# Reshaping a minibinder against a DUF3850 domain protein

The starting design is a helical minibinder of 66 residues, modelled against a DUF3850 domain-containing protein from Bacillota.

Starting binder: PNYDFENMSMDELMKLAKEFIQQMKDKGIDKKIWKNAEEIYEDMIIHGEYKEDVIQFLQIMFNLLQ

Target: MKEHSLKLRQPYYADVESGKKTFEIRKADRNYEVGDVLILEEVECANDLSYRFTGRNLLRRIVYITDFMQRAGYVVLGLEPYCDDYNVGSESLTTVDEVTAYDPHVDKV

The binder rests on two patches. At one, N36 and I40 of its helix 2 join F57, I60 and L64 of helix 3 around target L49, and N36 hydrogen-bonds to that leucine's backbone. At the other, binder I46 lies against target I25, R71 and Y74, binder H47 hydrogen-bonds to the I25 backbone, and the backbone of binder G48 bonds to target Y12.

The effect of each sequence change, like every structure here, is computed rather than measured.

## Trial 1: D43->S, E49->T

D43->S in helix 2 and E49->T in the following loop are predicted to be harmless but bring no gain. Binder D43 has no lasting contact, and serine only grazes target R9. Binder position 49 brushes target Y12 with either side chain. The starting design remains the parent sequence, the best so far, on which each trial builds.

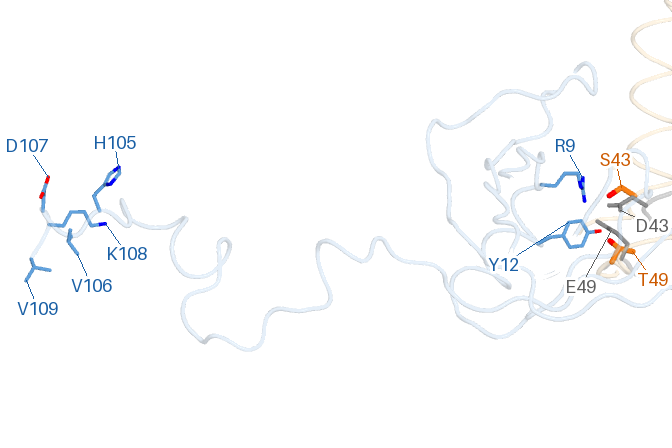
D43->S and E49->T, with old side chains in gray, new ones in orange and target residues, including R9 and Y12, in blue. Dashes in these pictures mark polar contacts in a single prediction; the text follows the consensus of the predictions, so the two can differ.

## Trial 2: D43->E, E49->Q

At the same positions, D43->E and E49->Q are predicted to be neutral. Neither original residue contributes much contact, and the variant cannot be placed reliably on the target, so its interactions are unknown. The parent sequence stays.

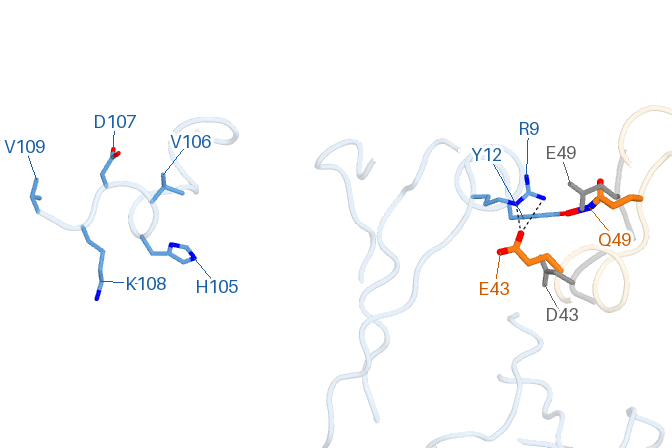
D43->E and E49->Q, shown with target R9 and Y12.

## Trial 3: E39->Y, E49->R, F57->L, L64->M

Combining E39->Y, E49->R, F57->L and L64->M makes no real difference to the prediction. In the parent sequence, E39 and E49 skim target Y51 and Y12, respectively, while F57 and L64 lie against target L49. The variant's placement is uncertain, so contacts cannot explain the tie, and nothing is kept.

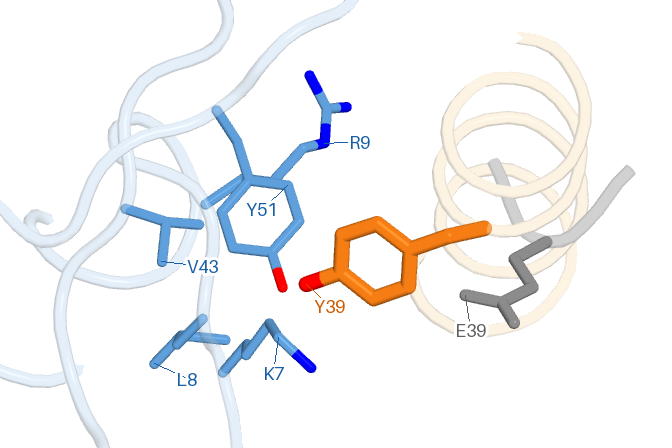
E39->Y, shown with target K7, R9 and Y51.

## Trial 4: D43->E, I60->N

Pairing D43->E with I60->N in helix 3 is predicted to be helpful. Glutamate reaches one carbon farther than aspartate and forms a salt bridge with target R9. Binder N60 sits against target N47 and L49, as isoleucine does.

The binder also shifts: its E39 pairs with target K7, its I33 meets target S50, and its N36 trades packing on target L49 for Y51. The R9 bridge is a plausible cause, but D43->E brings no gain in trial 2, so the accompanying replacement seems to matter. Both enter the parent sequence.

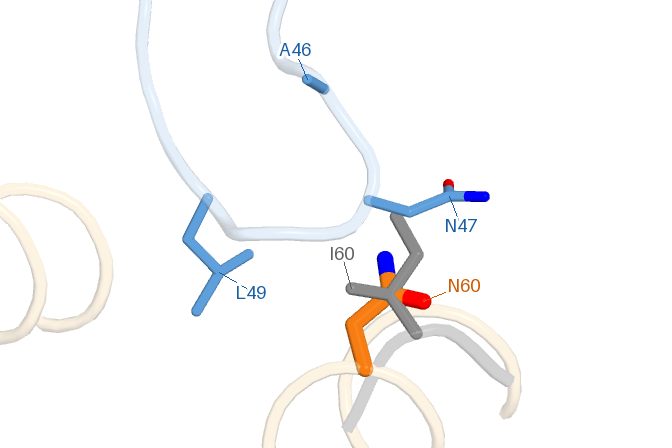
I60->N, shown with target A46, N47 and L49.

## Trial 5: E39->A, I40->A

Trimming helix 2 with E39->A and I40->A is predicted to be very harmful. Alanine can reproduce neither the salt bridge from binder E39 to target K7 nor the bulk that binder I40 sets against target R9. No dependable pose emerges, and this trial alone cannot separate the two losses. Both are dropped.

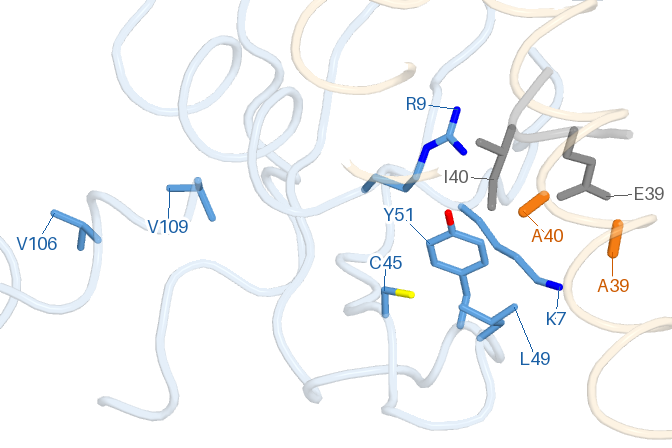
I40->A and E39->A, shown with target K7, R9, C45 and Y51.

## Trial 6: K32->H, I33->N, E49->I, L64->N

The set K32->H, I33->N, E49->I and L64->N is predicted to be harmful and is discarded. Binder I33 and L64 flank target L49, binder E49 now hydrogen-bonds to target Y12, and binder K32 has no regular partner. Two polar amides may cover the leucine poorly, and isoleucine's side chain cannot hydrogen-bond, but the variant has no reliable pose to confirm either cost.

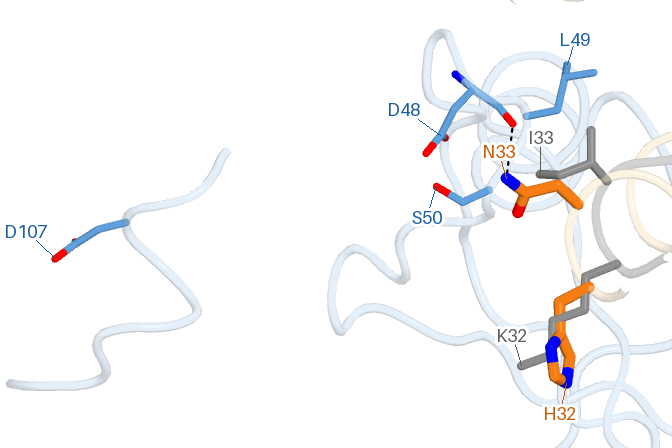
I33->N and K32->H, shown with target D48, L49 and S50.

## Trial 7: N36->I, E39->P, G48->T, N60->I

Together, N36->I, E39->P, G48->T and N60->I are predicted to be severely harmful. Binder position 36 loses the amide that bonds to the target L49 backbone. Proline removes the charge facing target K7 and may distort helix 2, while threonine may restrict the loop near target Y12. With the binder's position unresolved, these remain inferences. The parent sequence stands.

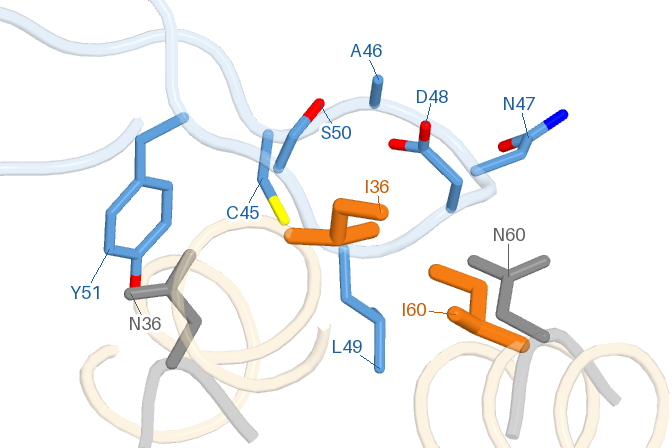
N36->I and N60->I, laid onto the parent sequence's pose, with target N47, L49 and Y51.

## Trial 8: I33->L, K35->I, N36->Y

For I33->L, K35->I and N36->Y, all in helix 2, the predicted effect is very harmful. Binder K35 makes no lasting contact, and leucine keeps position 33 hydrophobic. Suspicion therefore falls on binder N36, whose bond to the target L49 backbone a bulky tyrosine is unlikely to reproduce. The variant finds no convincing pose and is set aside.

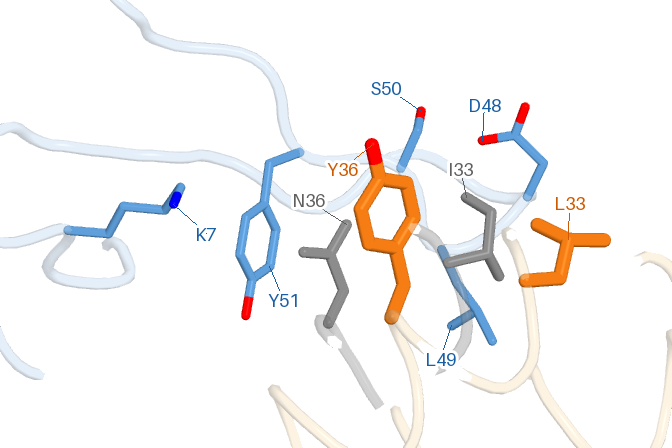
N36->Y and I33->L, shown with target L49, S50 and Y51.

## Trial 9: H47->Q, E49->P

H47->Q at the end of helix 2, with E49->P in the loop, is predicted to be very helpful. In the parent sequence, H47 simply leans on target Y12. Glutamine keeps that contact and hydrogen-bonds to target K21, E24 and the I25 backbone. Its amide both donates and accepts hydrogen bonds, which suits a site holding opposite charges.

Proline gives up binder E49's bond to target Y12, but the binder G48 backbone now bonds there, and binder Y50 settles against target P11 and Y12. Proline may steady the loop, so either replacement could contribute. Both are carried forward.

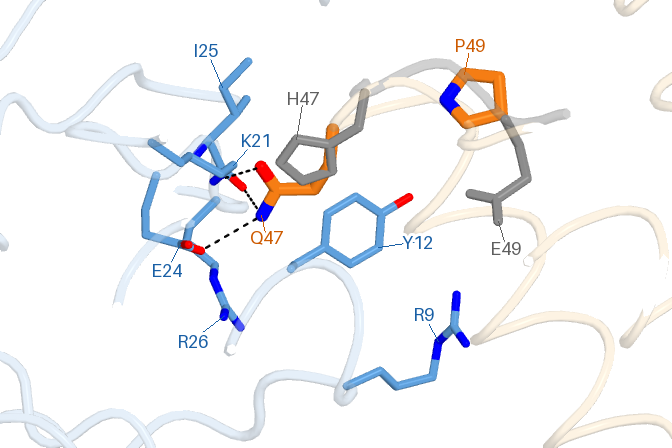
H47->Q and E49->P, shown with target Y12, K21, E24 and I25.

## Trial 10: M44->L, I46->Y, Q47->K, N60->Y

The combination M44->L, I46->Y, Q47->K and N60->Y is predicted to be strongly harmful. Lysine cannot accept hydrogen bonds as binder Q47 can, and it would bring positive charge toward target K21. The tyrosines may also crowd target I25, Y74 and N47. No trustworthy pose distinguishes these possibilities, and none of the replacements is kept.

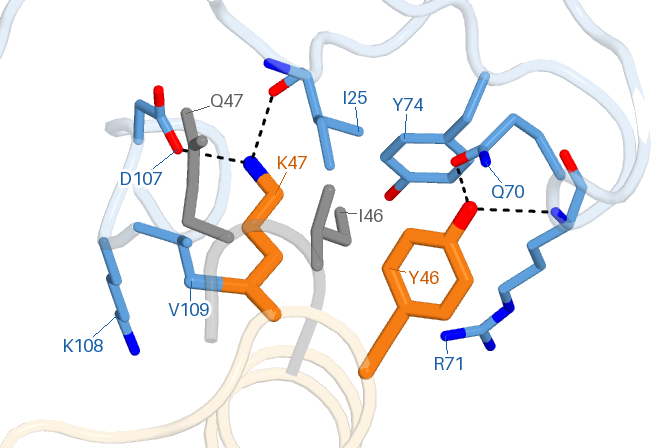
Q47->K and I46->Y, shown with target I25, R71 and Y74.

## Trial 11: N36->E, E42->V, D53->Y

N36->E, E42->V and D53->Y are predicted to be very harmful as a group. Each alters a polar link: binder N36 to the target L49 backbone, binder E42 to target Y74, and binder D53, in helix 3, to target R9 through a salt bridge. Losing any could explain the result, and the variant's placement is unclear. The parent sequence is unchanged.

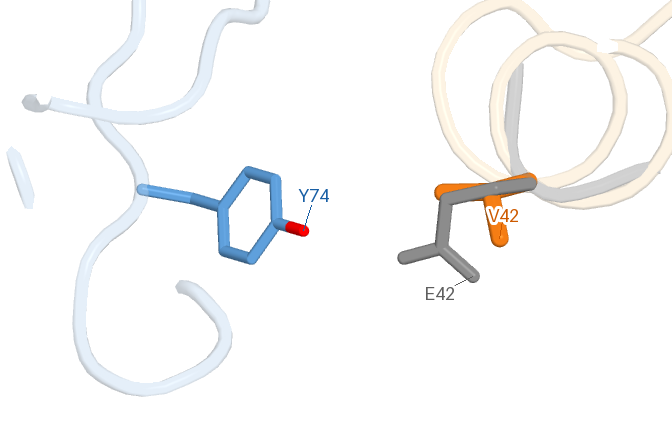
E42->V, laid onto the parent sequence's pose, with target Y74.

## Trial 12: N7->S, I45->V, I46->A

Shortening three side chains through N7->S, I45->V and I46->A is predicted to be helpful. Binder position 7, in a loop, has no stable target contact, and position 45 grazes target R71 either way. Binder A46 keeps target Y74 but releases I25, while binder E39 regains the bridge to target K7 lost in trial 9. Less bulk may let helix 2 seat better. All three join the parent sequence.

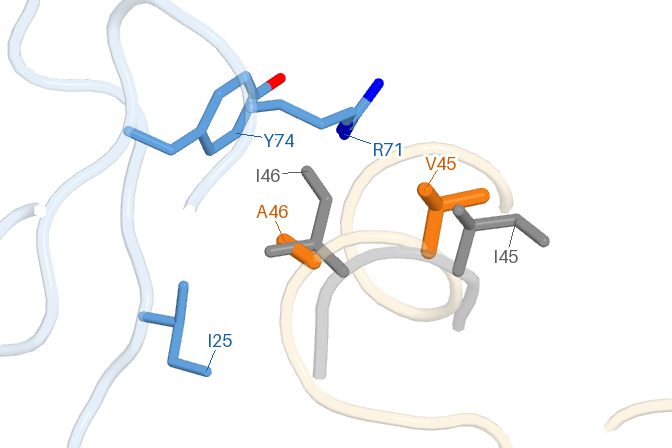
I46->A and I45->V, shown with target I25, R71 and Y74.

## Trial 13: I33->T, E52->D, V54->A, F57->Q

I33->T in helix 2, with E52->D, V54->A and F57->Q in helix 3, is predicted to be helpful. Binder T33 still rests on target L49, whereas Q57 only skims that leucine and target R9, giving up phenylalanine's packing. Binder positions 52 and 54 remain without lasting partners. Elsewhere, binder N36 settles against target L49 and binder I40 leaves target Y51. These contacts do not clearly explain the gain. All four are carried forward.

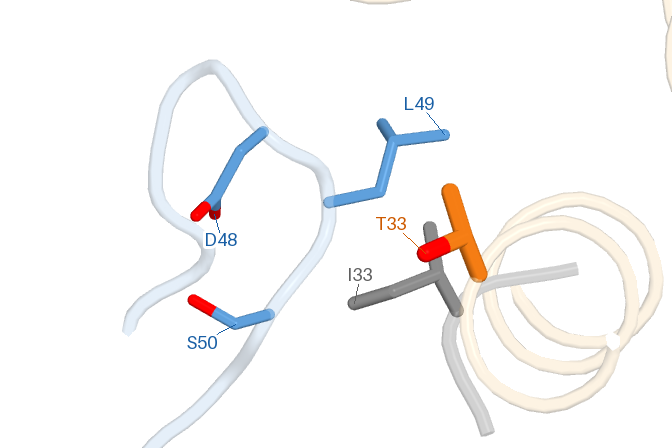
I33->T, shown with target D48, L49 and S50.

## Trial 14: N60->I, F62->Y

In helix 3, N60->I and F62->Y are predicted to be harmful. Binder N60 touches target N47. Isoleucine adds packing against target L49, as does binder M24, so more hydrophobic contact does not guarantee improvement. Binder position 62 engages the target in neither form, but tyrosine could disturb the binder's own fold, leaving the cause open. Neither is kept.

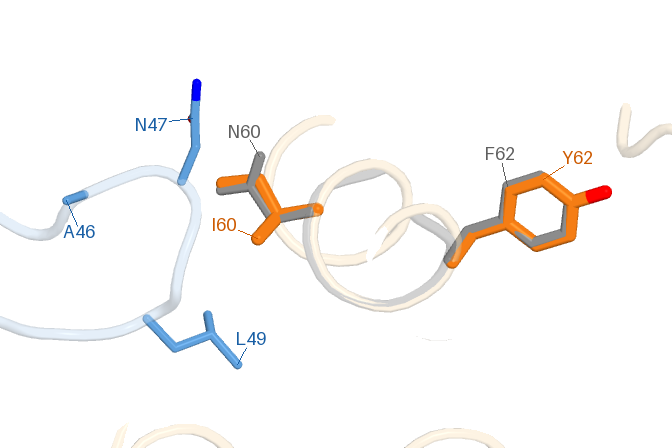
N60->I and F62->Y, shown with target A46, N47 and L49.

## Trial 15: A37->E, Q57->K

Introducing charges with A37->E and Q57->K is predicted to be highly harmful. Both binder positions lie at the edge of target L49, where charged groups might be partly shielded from water without a compensating partner. The variant cannot be positioned with confidence, so that reading is tentative. The parent sequence stays.

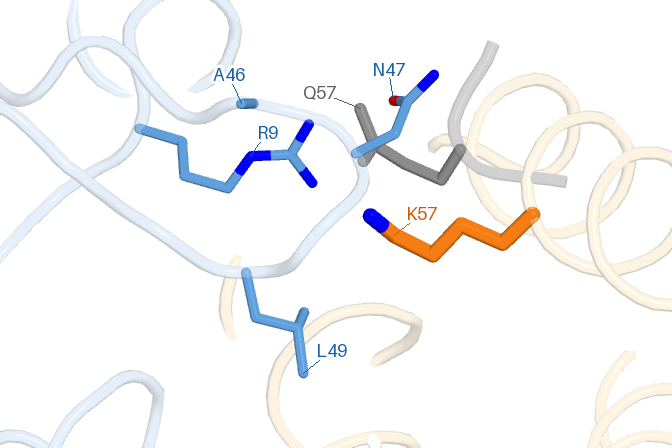
Q57->K, shown with target R9, N47 and L49.

## Trial 16: M24->W, E43->W, Q47->F, M61->K

The predicted effect of M24->W, E43->W, Q47->F and M61->K is severely harmful. Aromatic rings cannot replace binder E43's salt bridge to target R9 or binder Q47's hydrogen bond network. The two methionines, in helices 1 and 3, lightly touch target L49, where bulk or charge may also fit poorly. The variant has no settled pose and is dropped.

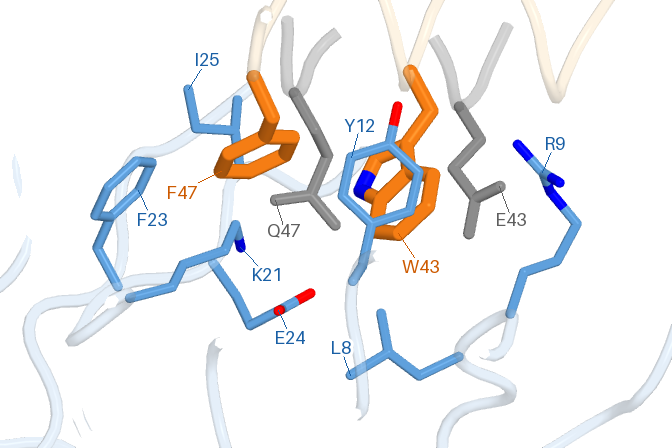
Q47->F and E43->W, laid onto the parent sequence's pose, with target R9, Y12, K21 and E24.

## Trial 17: M44->I, Y50->R, Q57->Y

M44->I, Y50->R and Q57->Y are predicted to be very harmful and are not kept. In the binder's loop, Y50 covers target P11, Y12 and D15 and hydrogen-bonds to D15. Arginine keeps that packing and adds hydrogen bonds and a salt bridge with D15, while binder positions 44 and 57 stay marginal.

Target Y12, however, gains binder D53 as a partner and loses binder E43 and G48. That rearrangement may cost more than the new salt bridge returns, though the contacts do not settle it.

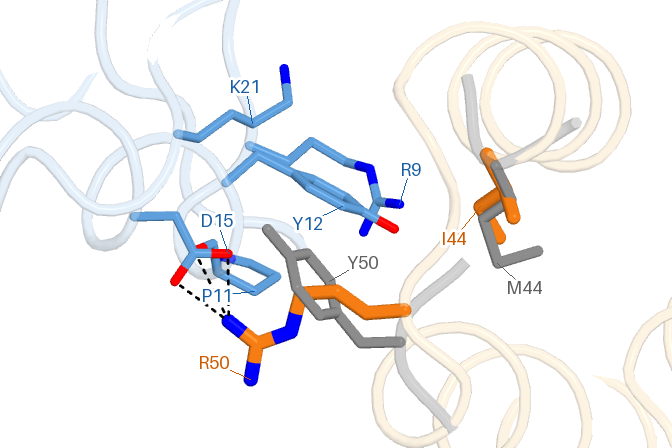
Y50->R and M44->I, shown with target R9, P11, Y12 and D15.

## Trial 18: M44->L, A46->N, Q47->N

Near the end of helix 2, M44->L, A46->N and Q47->N are predicted to be harmful. Asparagine at binder position 47 still bonds to target K21 and the I25 backbone but misses E24, plausibly because it is one carbon shorter. Binder G48 also loses its bond to target Y12. Binder N46 adds contact with target I25, and position 44 remains peripheral. The parent sequence is retained.

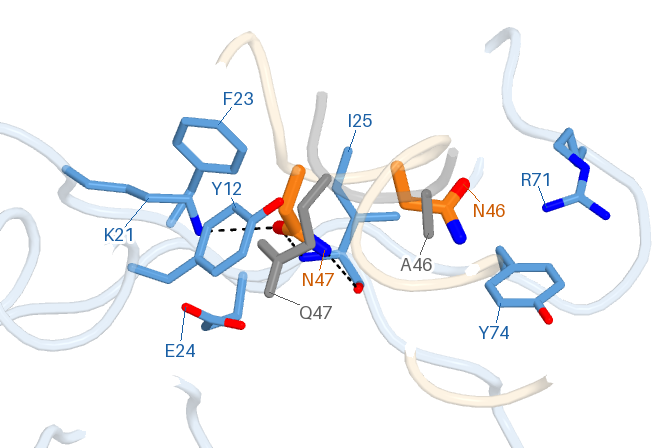
Q47->N and A46->N, shown with target Y12, K21, E24, I25 and Y74.

## Trial 19: M24->L, E39->A

M24->L and E39->A are predicted to be harmless, with no gain, so the parent sequence stays. Binder position 24 brushes target L49 either way, while alanine removes the salt bridge to target K7. That bridge appears dispensable here, which suggests that I40->A is the costlier replacement in trial 5, although the surrounding sequence differs.

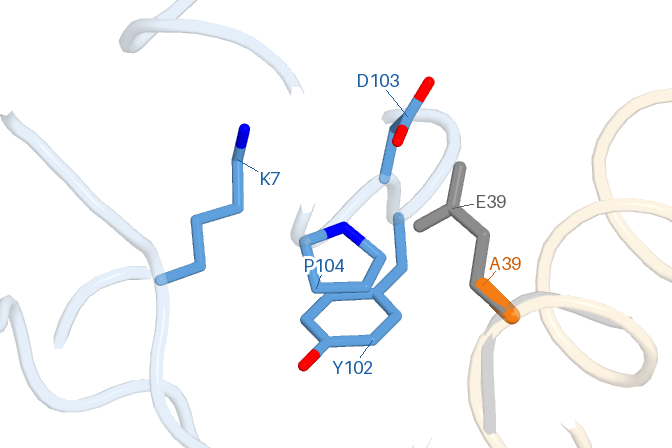
E39->A, shown with target K7.

## The resulting design

The best design comes from trial 13 and is predicted to be far better than the start, with a confidently modelled interface. It carries N7->S, I33->T, D43->E, I45->V, I46->A, H47->Q, E49->P, E52->D, V54->A, F57->Q and I60->N.

Final binder: PNYDFESMSMDELMKLAKEFIQQMKDKGIDKKTWKNAEEIYEEMVAQGPYKDDAIQQLQNMFNLLQ

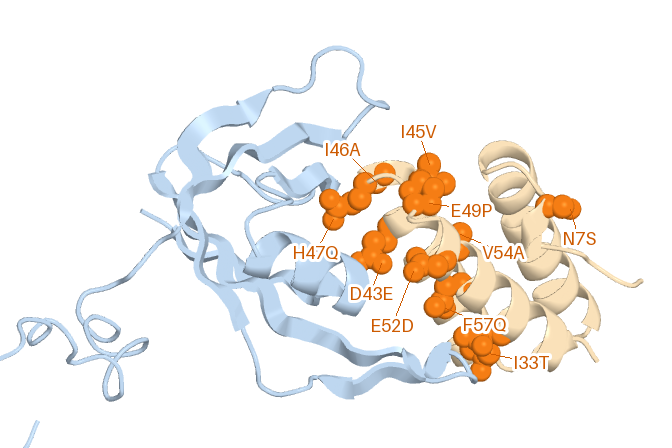
The final complex, with the target pale blue, the binder pale orange and side chains that differ from the start as orange spheres.

## What this target wants from a binder

The predictions favor polar side chains with enough reach along helix 2, although every trial changes several residues, so individual roles are inferred. Glutamine at binder position 47 links target K21, E24 and the I25 backbone. Acidic binder residues E43 and D53 pair with target R9, and binder E42 meets target R71 and Y74. In the binder's loop, G48 and an aromatic Y50, on either side of P49, engage target Y12, with Y50 also covering target P11 and D15.

Around target L49, the predictions favor uncharged binder residues: N36 to bond to its backbone, T33 and L64 for packing, and N60 against neighboring target N47. They also favor a hydrophobic binder I40 against target R9 and C45, and a small residue at binder position 46 against target Y74. The salt bridge to target K7 seems optional.

Designs fare worse in the predictions when they add charge beside target L49, replace binder N36 or Q47, or put large aromatic rings at binder positions 43, 46 or 53. An added contact alone is no reason to keep a replacement.